# Recognizing a mixed polar and hydrophobic site on SdhE

A binder that covers a hydrophobic surface must also accommodate the polar groups beside it, which lose water as the interface closes. The FAD assembly factor SdhE from Methylococcaceae posed this problem, with a glutamate among aliphatic helical side chains and a C-terminal tail nearby.

Target sequence: MRSFEKLKWRCRRGVVELDILLLHYLETHYLPADQDERNRFAGLLEWEDDELLAVLVGGKKPVVSGFAALIGKIRNVTALS

Starting minibinder, 69 residues: SNFIEKESKKIVKLARKKVKKAKSSEQVMEILELLAILRALIKMSSKKTSKKYQKKKEKIAARLKKVIQ

Co-folded model of the target and the binder:
């Protein structure tokens, strides 16, 4: 079974701000990431949408500090030009 | 409700302008922050206003997706 495809489905939350960031991370950083980072990302997807918006979009520091590095990587999207 | 729609209109106008010129991660994040504010305003809106601004939000997001690598 393809855990990547299962995670991809879970990244599509129906909140476009989240979908953009989560899918970008999944497509660009997830596969090269080590297992600890991959596990943290899967865990992050269990969070409620409003909490995800606060830390991923709003810049709030995560309550669990172990997510801070991952959140920073997810926020660091790259424009084409 | 008049206040909410006026603020929603301001956010849409600003986000559209920024998406046309977005070139960096910081600029992309500024647009996403505006879309999150718009989401909050939409949730406080009448059903008719919510439908109108949700469509505008989705169009802005579609343009933003084309900017991201």
């Amino acid at each position: 079974m393809r855990s990547f495809e299962k995670l991809k489905w879970r990244c599509r939350r129906g909140v476009v701000e989240l979908d953009i960031l989560l899918l970008h991370y999944l497509e660009t950083h997830y596969l090269p990431a080590d297992q600890d980072e991959r596990n943290r990302f899967a865990g992050l997807l269990e969070w409620e949408d409003d909490e995800l918006l606060a830390v991923l979009v709003g810049g709030k520091k995560p309550v669990v500090s172990g997510f801070a590095a991952l959140i920073g990587k997810i926020r660091n999207v790259t424009a084409l030009s | 409700s008049n206040f909410i729609e006026k603020e929603s209109k301001k956010i849409v106008k600003l986000a559209r302008k920024k998406v046309k010129k977005a070139k960096s991660s910081e600029q992309v994040m500024e647009i996403l922050e505006l879309l999150a504010i718009l989401r909050a305003l939409i949730k406080m809106s009448s059903k008719k206003t919510s439908k109108k601004y949700q469509k505008k939000k989705e169009k802005i997001a579609a343009r933003l997706k084309k900017v991201i690598q």

All structures and effects on binding described here were computed predictions, and none was measured. A script chose the mutations, applying each step to the best design so far. Target residues are identified as such, and all others belong to the binder.

## The central helix and its surroundings

The first step was A22→L + L35→D + K65→M. Loop residue A22 had no lasting contact, L35 on helix 2 lay against target E17, and K65 on helix 3 rested on target I20. The predicted verdict was far worse binding, and no reliable binding arrangement emerged. Aspartate beside the target's glutamate may have been repulsive, although its effect was not isolated.

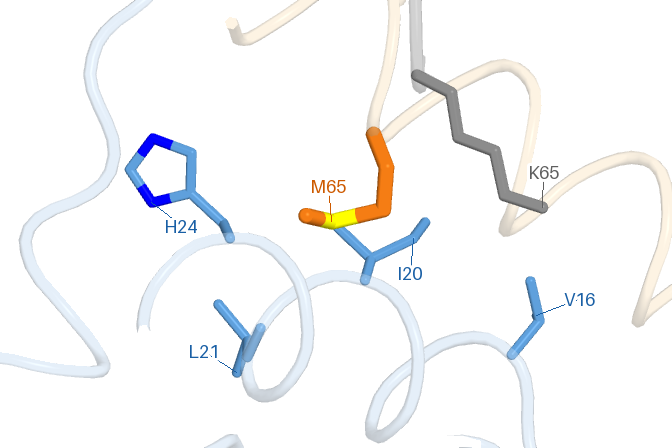
K65→M overlaid on the earlier pose near target V16, I20, L21 and H24, with the old side chain gray, the new one orange and target residues blue. Each close-up shows one of several predicted models, with close polar atoms joined by dashes; the text counts only contacts that most of the models share.

In F3→Y + S24→T + M29→I, F3 had no steady partner, S24 grazed target A79, and M29 lay against target L21 and R75. Grafting these onto the starting design improved its predicted grip, and all were kept. Each new residue behaved like its predecessor, while L32 exchanged target I20 for V57 and S25 lost a hydrogen bond to target V77. The less flexible isoleucine may have covered the same patch at lower entropic cost, but the gain belonged to the set.

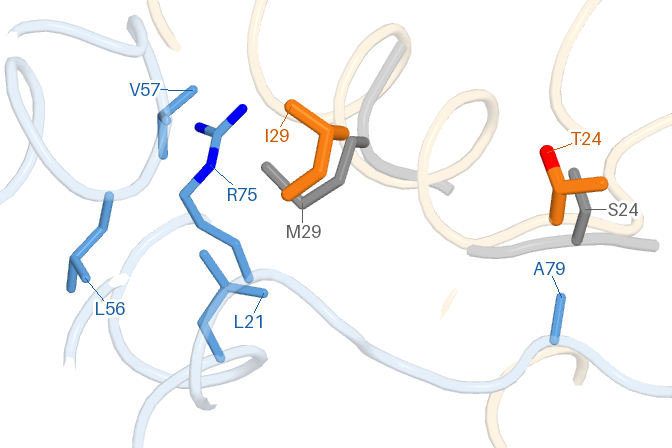
M29→I and S24→T with target L21, L56, V57, R75 and A79.

L35→E changed only the leucine touching target E17. Once it was introduced, the design became a far weaker binder in the prediction and could not be placed with confidence. Like the earlier aspartate, glutamate probably replaced a tolerable nonpolar contact with repulsion between carboxylates.

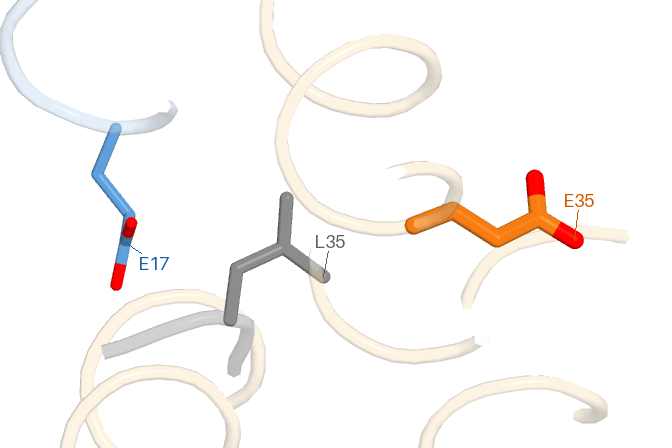
L35→E overlaid on the earlier pose beside target E17.

Next came K23→Y + L32→H + R39→N. K23 skimmed target A79 and S81, L32 sat against target E17, L21 and V57, and R39 touched target V15 and L53 while forming a salt bridge with target D50. Under these mutations, modelled binding was far worse, with no dependable pose. A polar ring in the hydrophobic patch or the removal of the salt bridge could have been responsible.

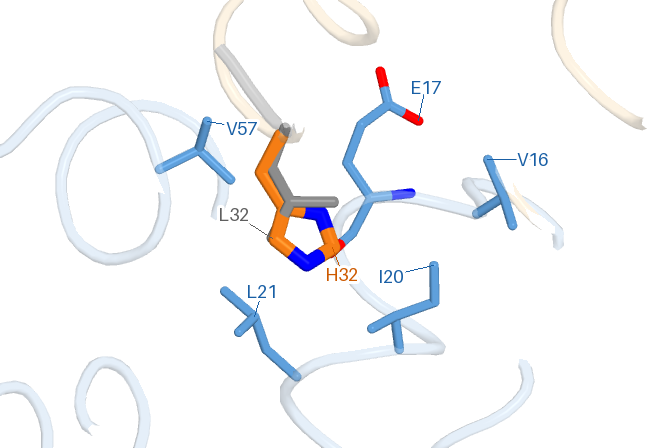
L32→H overlaid on the earlier pose among target V16, E17, I20, L21 and V57.

## Around the target's glutamate

Before E33→Q + A36→V + K57→Y, E33 touched target V57, while target E17 had a hydrogen bond from the A36 backbone and a salt bridge with K57 on helix 3. The computed verdict was better binding, and the set was carried forward. Q33 added a hydrogen bond to the backbone of target V57, V36 added side-chain contact with target E17, and Y57 lay over target V16 and E17, hydrogen bonding to the latter. R39 left target V15 and D50 to pair with target E17, and S25 gained a backbone bond to target V77. Together, the mutations seemed to enclose the glutamate more fully while still compensating its charge.

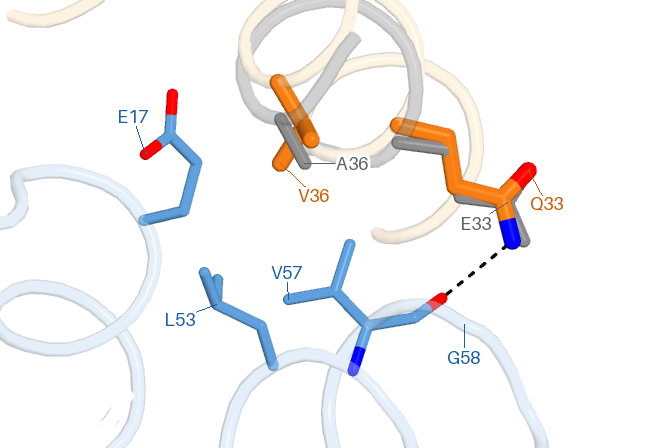
A36→V and E33→Q with target E17, L53, V57 and G58.

L32→R replaced the leucine lying against target E17, L21 and V57. Adding it to the best design so far greatly loosened the predicted grip and left the pose uncertain. Although arginine can pair with glutamate, burying its long, charged side chain against aliphatic neighbors probably cost more than pairing could repay.

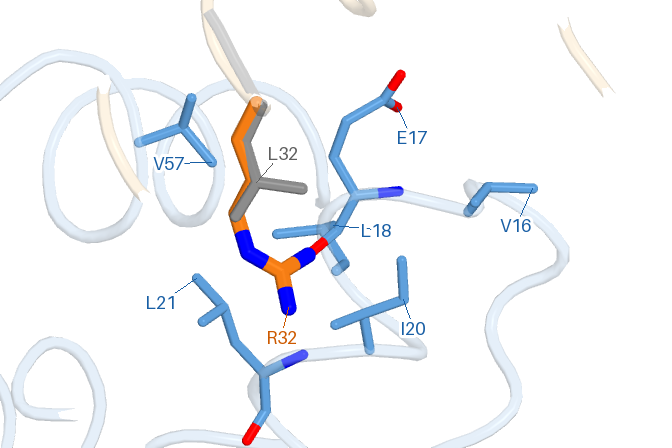
L32→R overlaid on the earlier pose among target V16, E17, L18, I20, L21 and V57.

A22→M + K23→L + R39→Y altered an alanine that grazed the target's tail, a lysine whose backbone bonded to target A79, and the arginine paired with target E17. With these in place, the design was expected to bind far more weakly. L23 touched target A79 without the backbone bond, and M22 and Y39 found no steady partners. The loss of either polar interaction may have mattered.

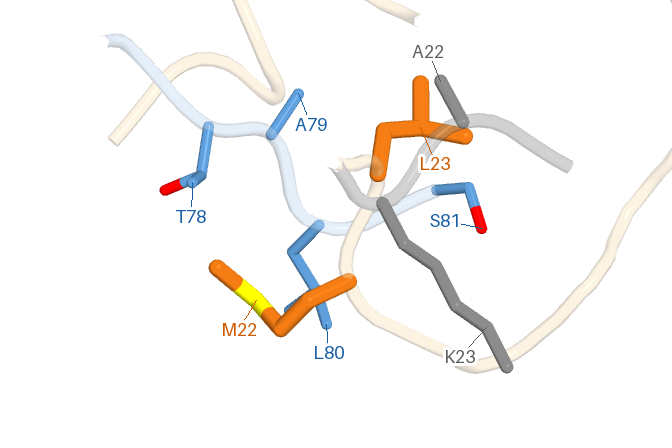
K23→L and A22→M with target T78, A79, L80 and S81.

Y57→W enlarged the ring that covered target V16 and E17 and hydrogen bonded to the latter. Under this mutation, predicted binding was far worse. Tryptophan still touched both residues but made no hydrogen bond, suggesting that aromatic surface could not substitute for a well-placed hydroxyl.

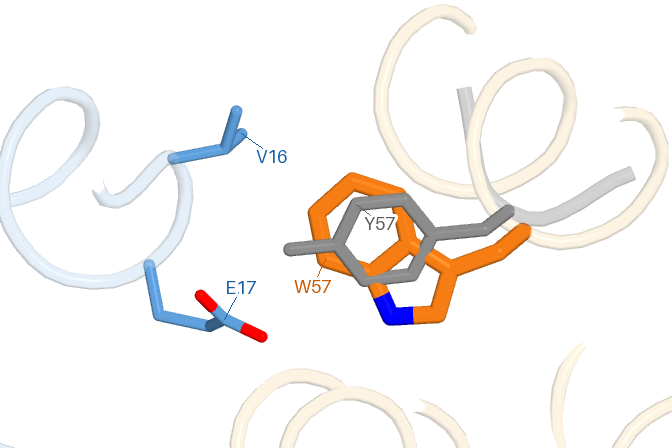
Y57→W with target V16 and E17.

The step L32→N + R39→L + K65→L involved the leucine on target E17, L21 and V57, the arginine paired with target E17, and the lysine on target I20. The prediction was far worse binding, without a credible pose. Asparagine probably covered the hydrophobic patch poorly, and leucine at 39 could not balance the glutamate's charge.

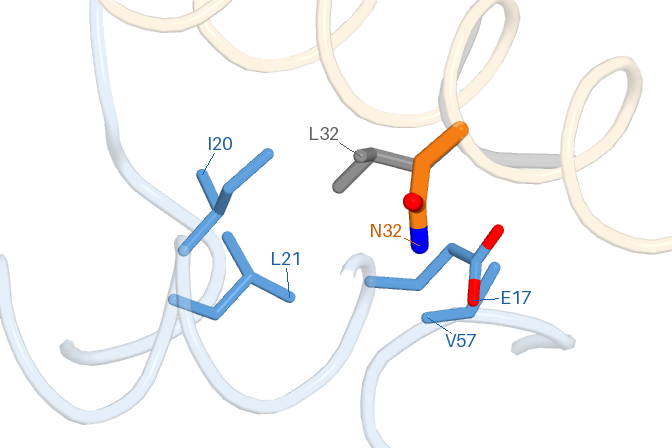
L32→N overlaid on the earlier pose near target E17, I20, L21 and V57.

## The target's tail and the adjoining patch

T24→I changed a loop residue that only brushed target V77. Grafting it onto the best design so far loosened the computed grip considerably. I24 lightly touched target V77, T78 and A79, while K21 reached target T78 and L64 reached target I20. However, Q69 lost its backbone hydrogen bonds to target H24 and T78. The loop change may have shifted the fit enough to unfasten the binder's own C terminus.

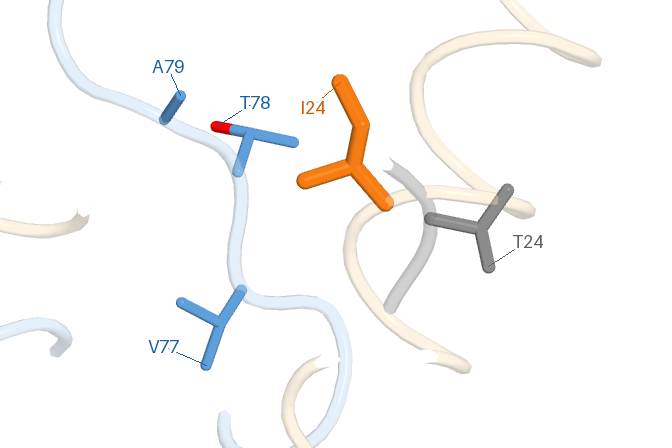
T24→I with target V77, T78 and A79.

L32→N + Q33→F + V36→Y changed one face of helix 2, where L32 met target E17, L21 and V57, Q33 bonded to target V57, and V36 held target E17. Once these were introduced, the modelled binder was far weaker and had no reliable placement. Asparagine at 32 was again a suspect, though the new rings may also have crowded the interface.

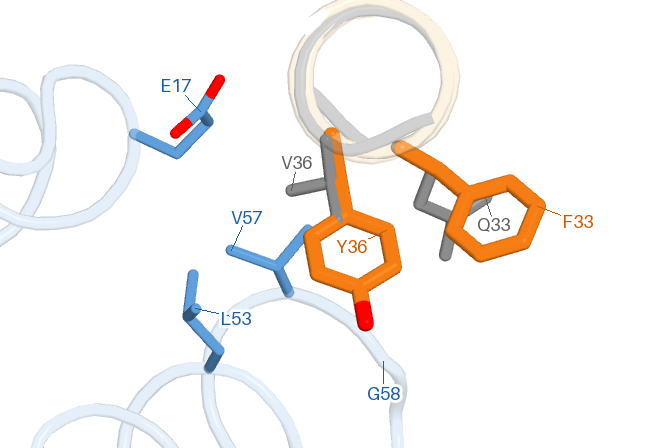
Q33→F and V36→Y overlaid on the earlier pose near target E17, L53, V57 and G58.

K21→V replaced a lysine at the end of helix 1 that had no lasting target contact. Under this mutation, predicted binding was better, and valine was retained. V21 itself only grazed target S81, but the backbones of V19 and A22 gained hydrogen bonds to that serine. The benefit was probably indirect, with the tail settling more closely against the binder's main chain.

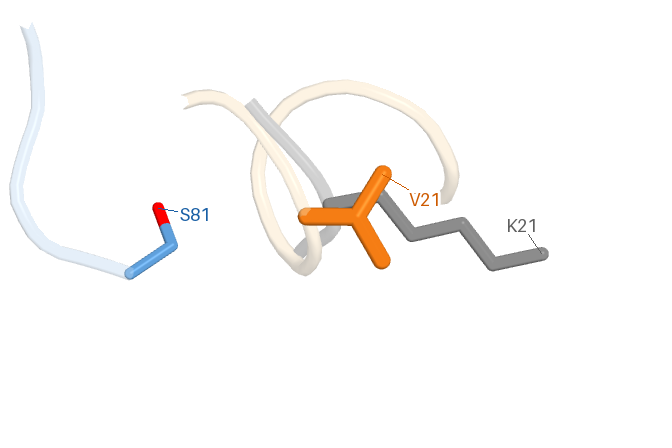
K21→V beside target S81.

In I29→L + Y57→F + A61→S, I29 lay on target L21 and R75, Y57 touched target V16 and bonded to target E17, and A61 skimmed target V16 and I20. The computed verdict was far worse binding. L29 kept the same partners, and F57 and S61 both met target V16, but the hydrogen bond from position 57 disappeared, as did that from V19 to target S81. The missing hydroxyl was a plausible cause, consistent with the tryptophan result, though not isolated here.

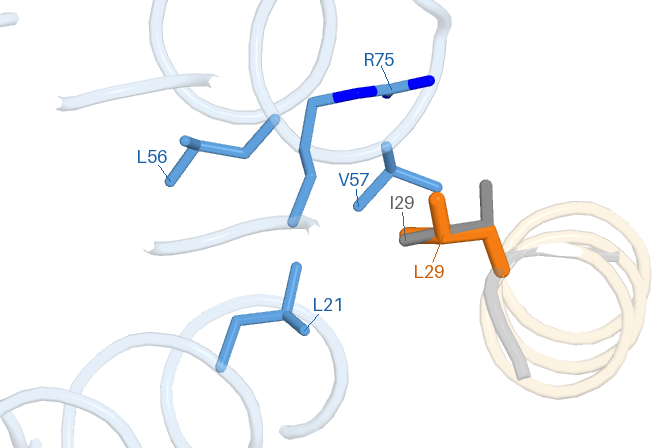
I29→L with target L21, L56, V57 and R75.

L32→R + L35→M + V36→L replaced residues that all touched target E17, with L32 also on target L21. Transferring them to the best design so far greatly weakened its predicted hold, and no trustworthy pose remained. Arginine at 32 had done as much alone, so little could be learned about its companions.

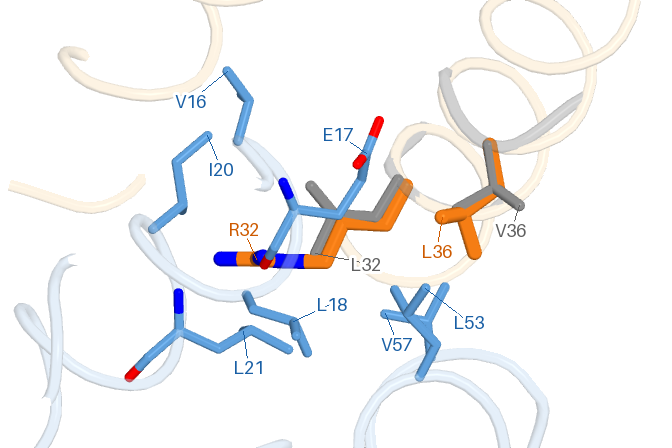
V36→L and L32→R overlaid on the earlier pose near target E17, I20, L21, L53 and V57.

A22→T + K23→W + T24→N rewrote the loop, where the A22 and K23 backbones bonded to target S81 and A79, respectively, and T24 brushed target V77 and T78. Once it was changed, the design was predicted to be a far weaker binder. W23 kept the backbone bond and lay against target A79, while T22 and N24 made only glancing contacts. Target S81 bonded to V21 instead of V19 and A22. Despite some new packing elsewhere, S25 and I29 lost theirs against target V77 and L21, hinting that the start of helix 2 had been unsettled.

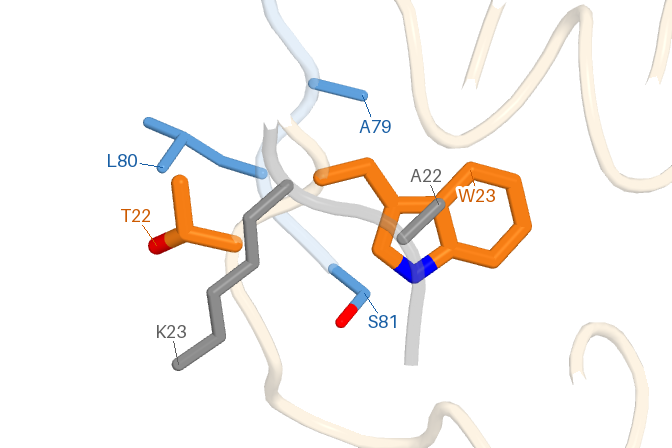
K23→W and A22→T with target A79, L80 and S81.

L32→E + V36→I + Y57→F altered three neighbors of target E17, of which L32 also touched target L21 and Y57 target V16. Under this combination, computed binding was far worse and the pose unresolved. Adding an acid beside the glutamate while removing its hydroxyl partner probably made it harder to bury.

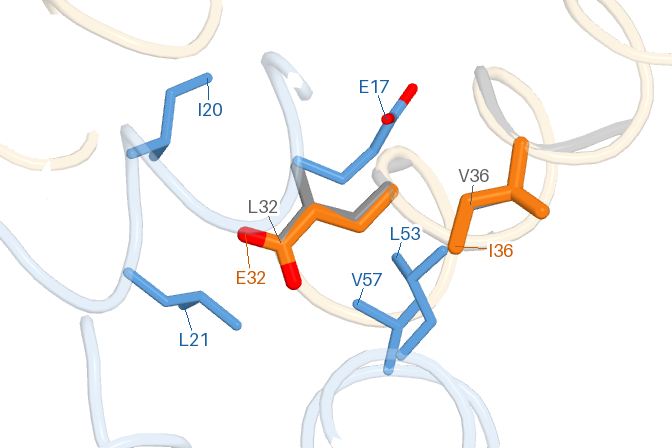
V36→I and L32→E overlaid on the earlier pose near target E17, I20, L21, L53 and V57.

## The flanks of the site

Before K20→L + A22→V + Q33→W, K20 grazed target S81, the A22 backbone bonded to that serine, and Q33 bonded to the backbone of target V57. The predicted verdict was worse binding, though by less than in the preceding step. L20 had no steady partner, V22 met target A79, and W33 covered target V57 and G58. Hydrogen bonds from positions 19, 22, 23 and 33 were lost, and the new packing and a bond from S25 to target N76 apparently did not compensate.

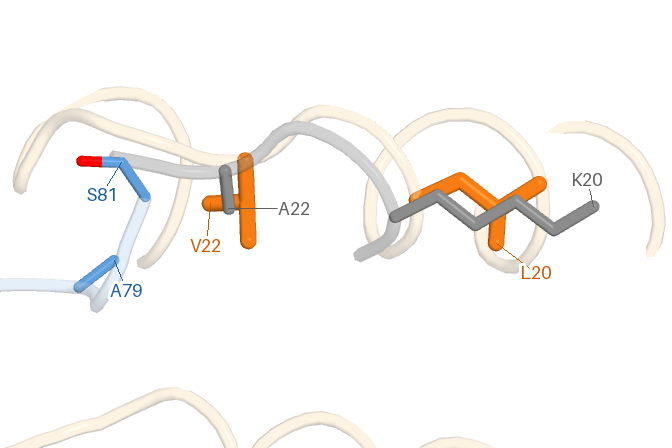
A22→V and K20→L with target A79 and S81.

Y57→D replaced the tyrosine that rested on target V16 and bonded to target E17. Grafting it onto the best design so far sharply loosened the modelled grip. Aspartate made no steady contact, probably being too short to reach the valine and repelled by the glutamate.

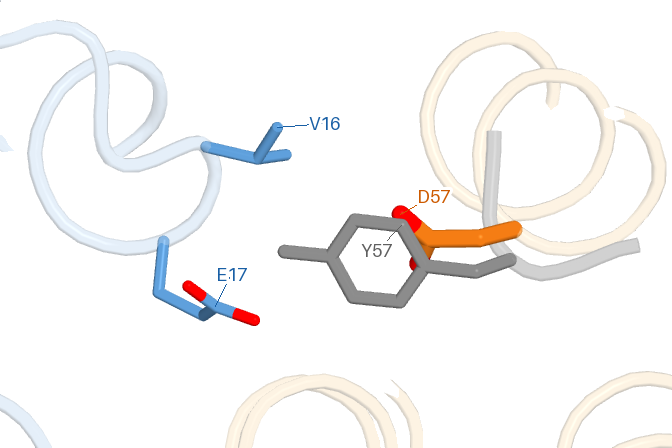
Y57→D with target V16 and E17.

V21→S + A22→Y + I29→D changed the valine that grazed target S81, the alanine bonded to that serine, and the isoleucine on target L21 and R75. Once these were introduced, the expected binding was far weaker, with no convincing pose. Aspartate at 29 may have sacrificed hydrophobic contact that the nearby target arginine could not make up for, although the changes beside the tail could also have contributed.

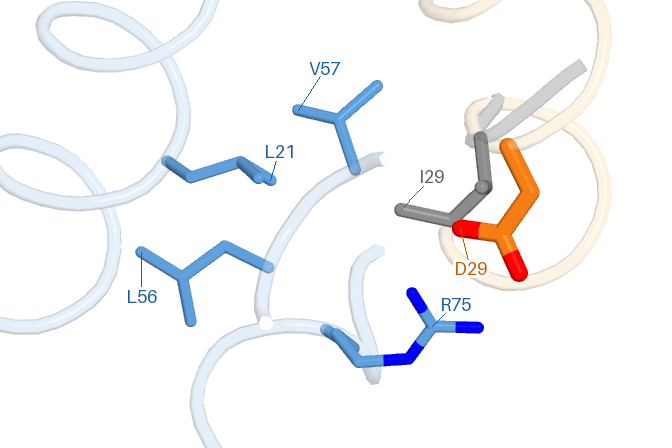
I29→D overlaid on the earlier pose near target L21, L56, V57 and R75.

## The interface as a whole

The best design overall carried F3→Y + K21→V + S24→T + M29→I + E33→Q + A36→V + K57→Y. It was predicted to bind far better than the starting design, through a confidently modelled interface.

Final sequence: SNYIEKESKKIVKLARKKVKVAKTSEQVIEILQLLVILRALIKMSSKKTSKKYQKKYEKIAARLKKVIQ

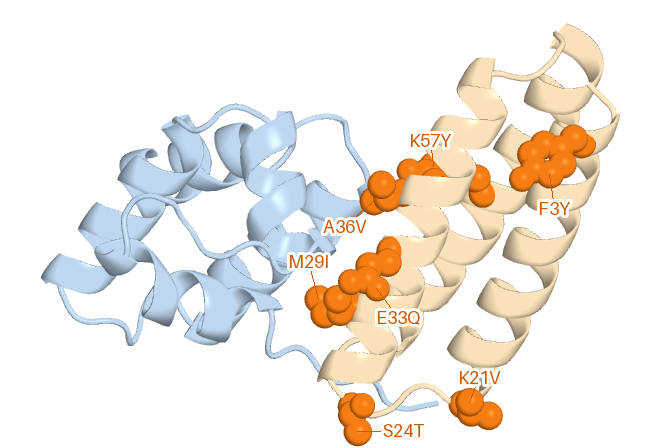
The final complex, with the target pale blue, the binder pale orange and side chains that differ from the start as orange spheres.

The predictions favored an aliphatic face on helix 2, with I29 and L32 against target L21, and L32, L35 and V36 around target E17. That enclosed glutamate received polar partners in the V36 backbone, the R39 charge and the Y57 hydroxyl, while Q33 bonded to the backbone of target V57. Along the target's tail, they favored main-chain hydrogen bonds from V19, A22, K23, S25, V67 and Q69, with valine preferred to lysine at 21. K65 and I68 covered target I20 and H24.

The predictions disfavored polar or charged side chains at 32, acids at 35 or 57, and isoleucine at 24. Every variant that removed R39 or Y57 also fared far worse, although R39 was never changed alone. Overall, they favored hydrophobic coverage that preserved the polar bonds to the glutamate and the tail over added bulk that displaced them.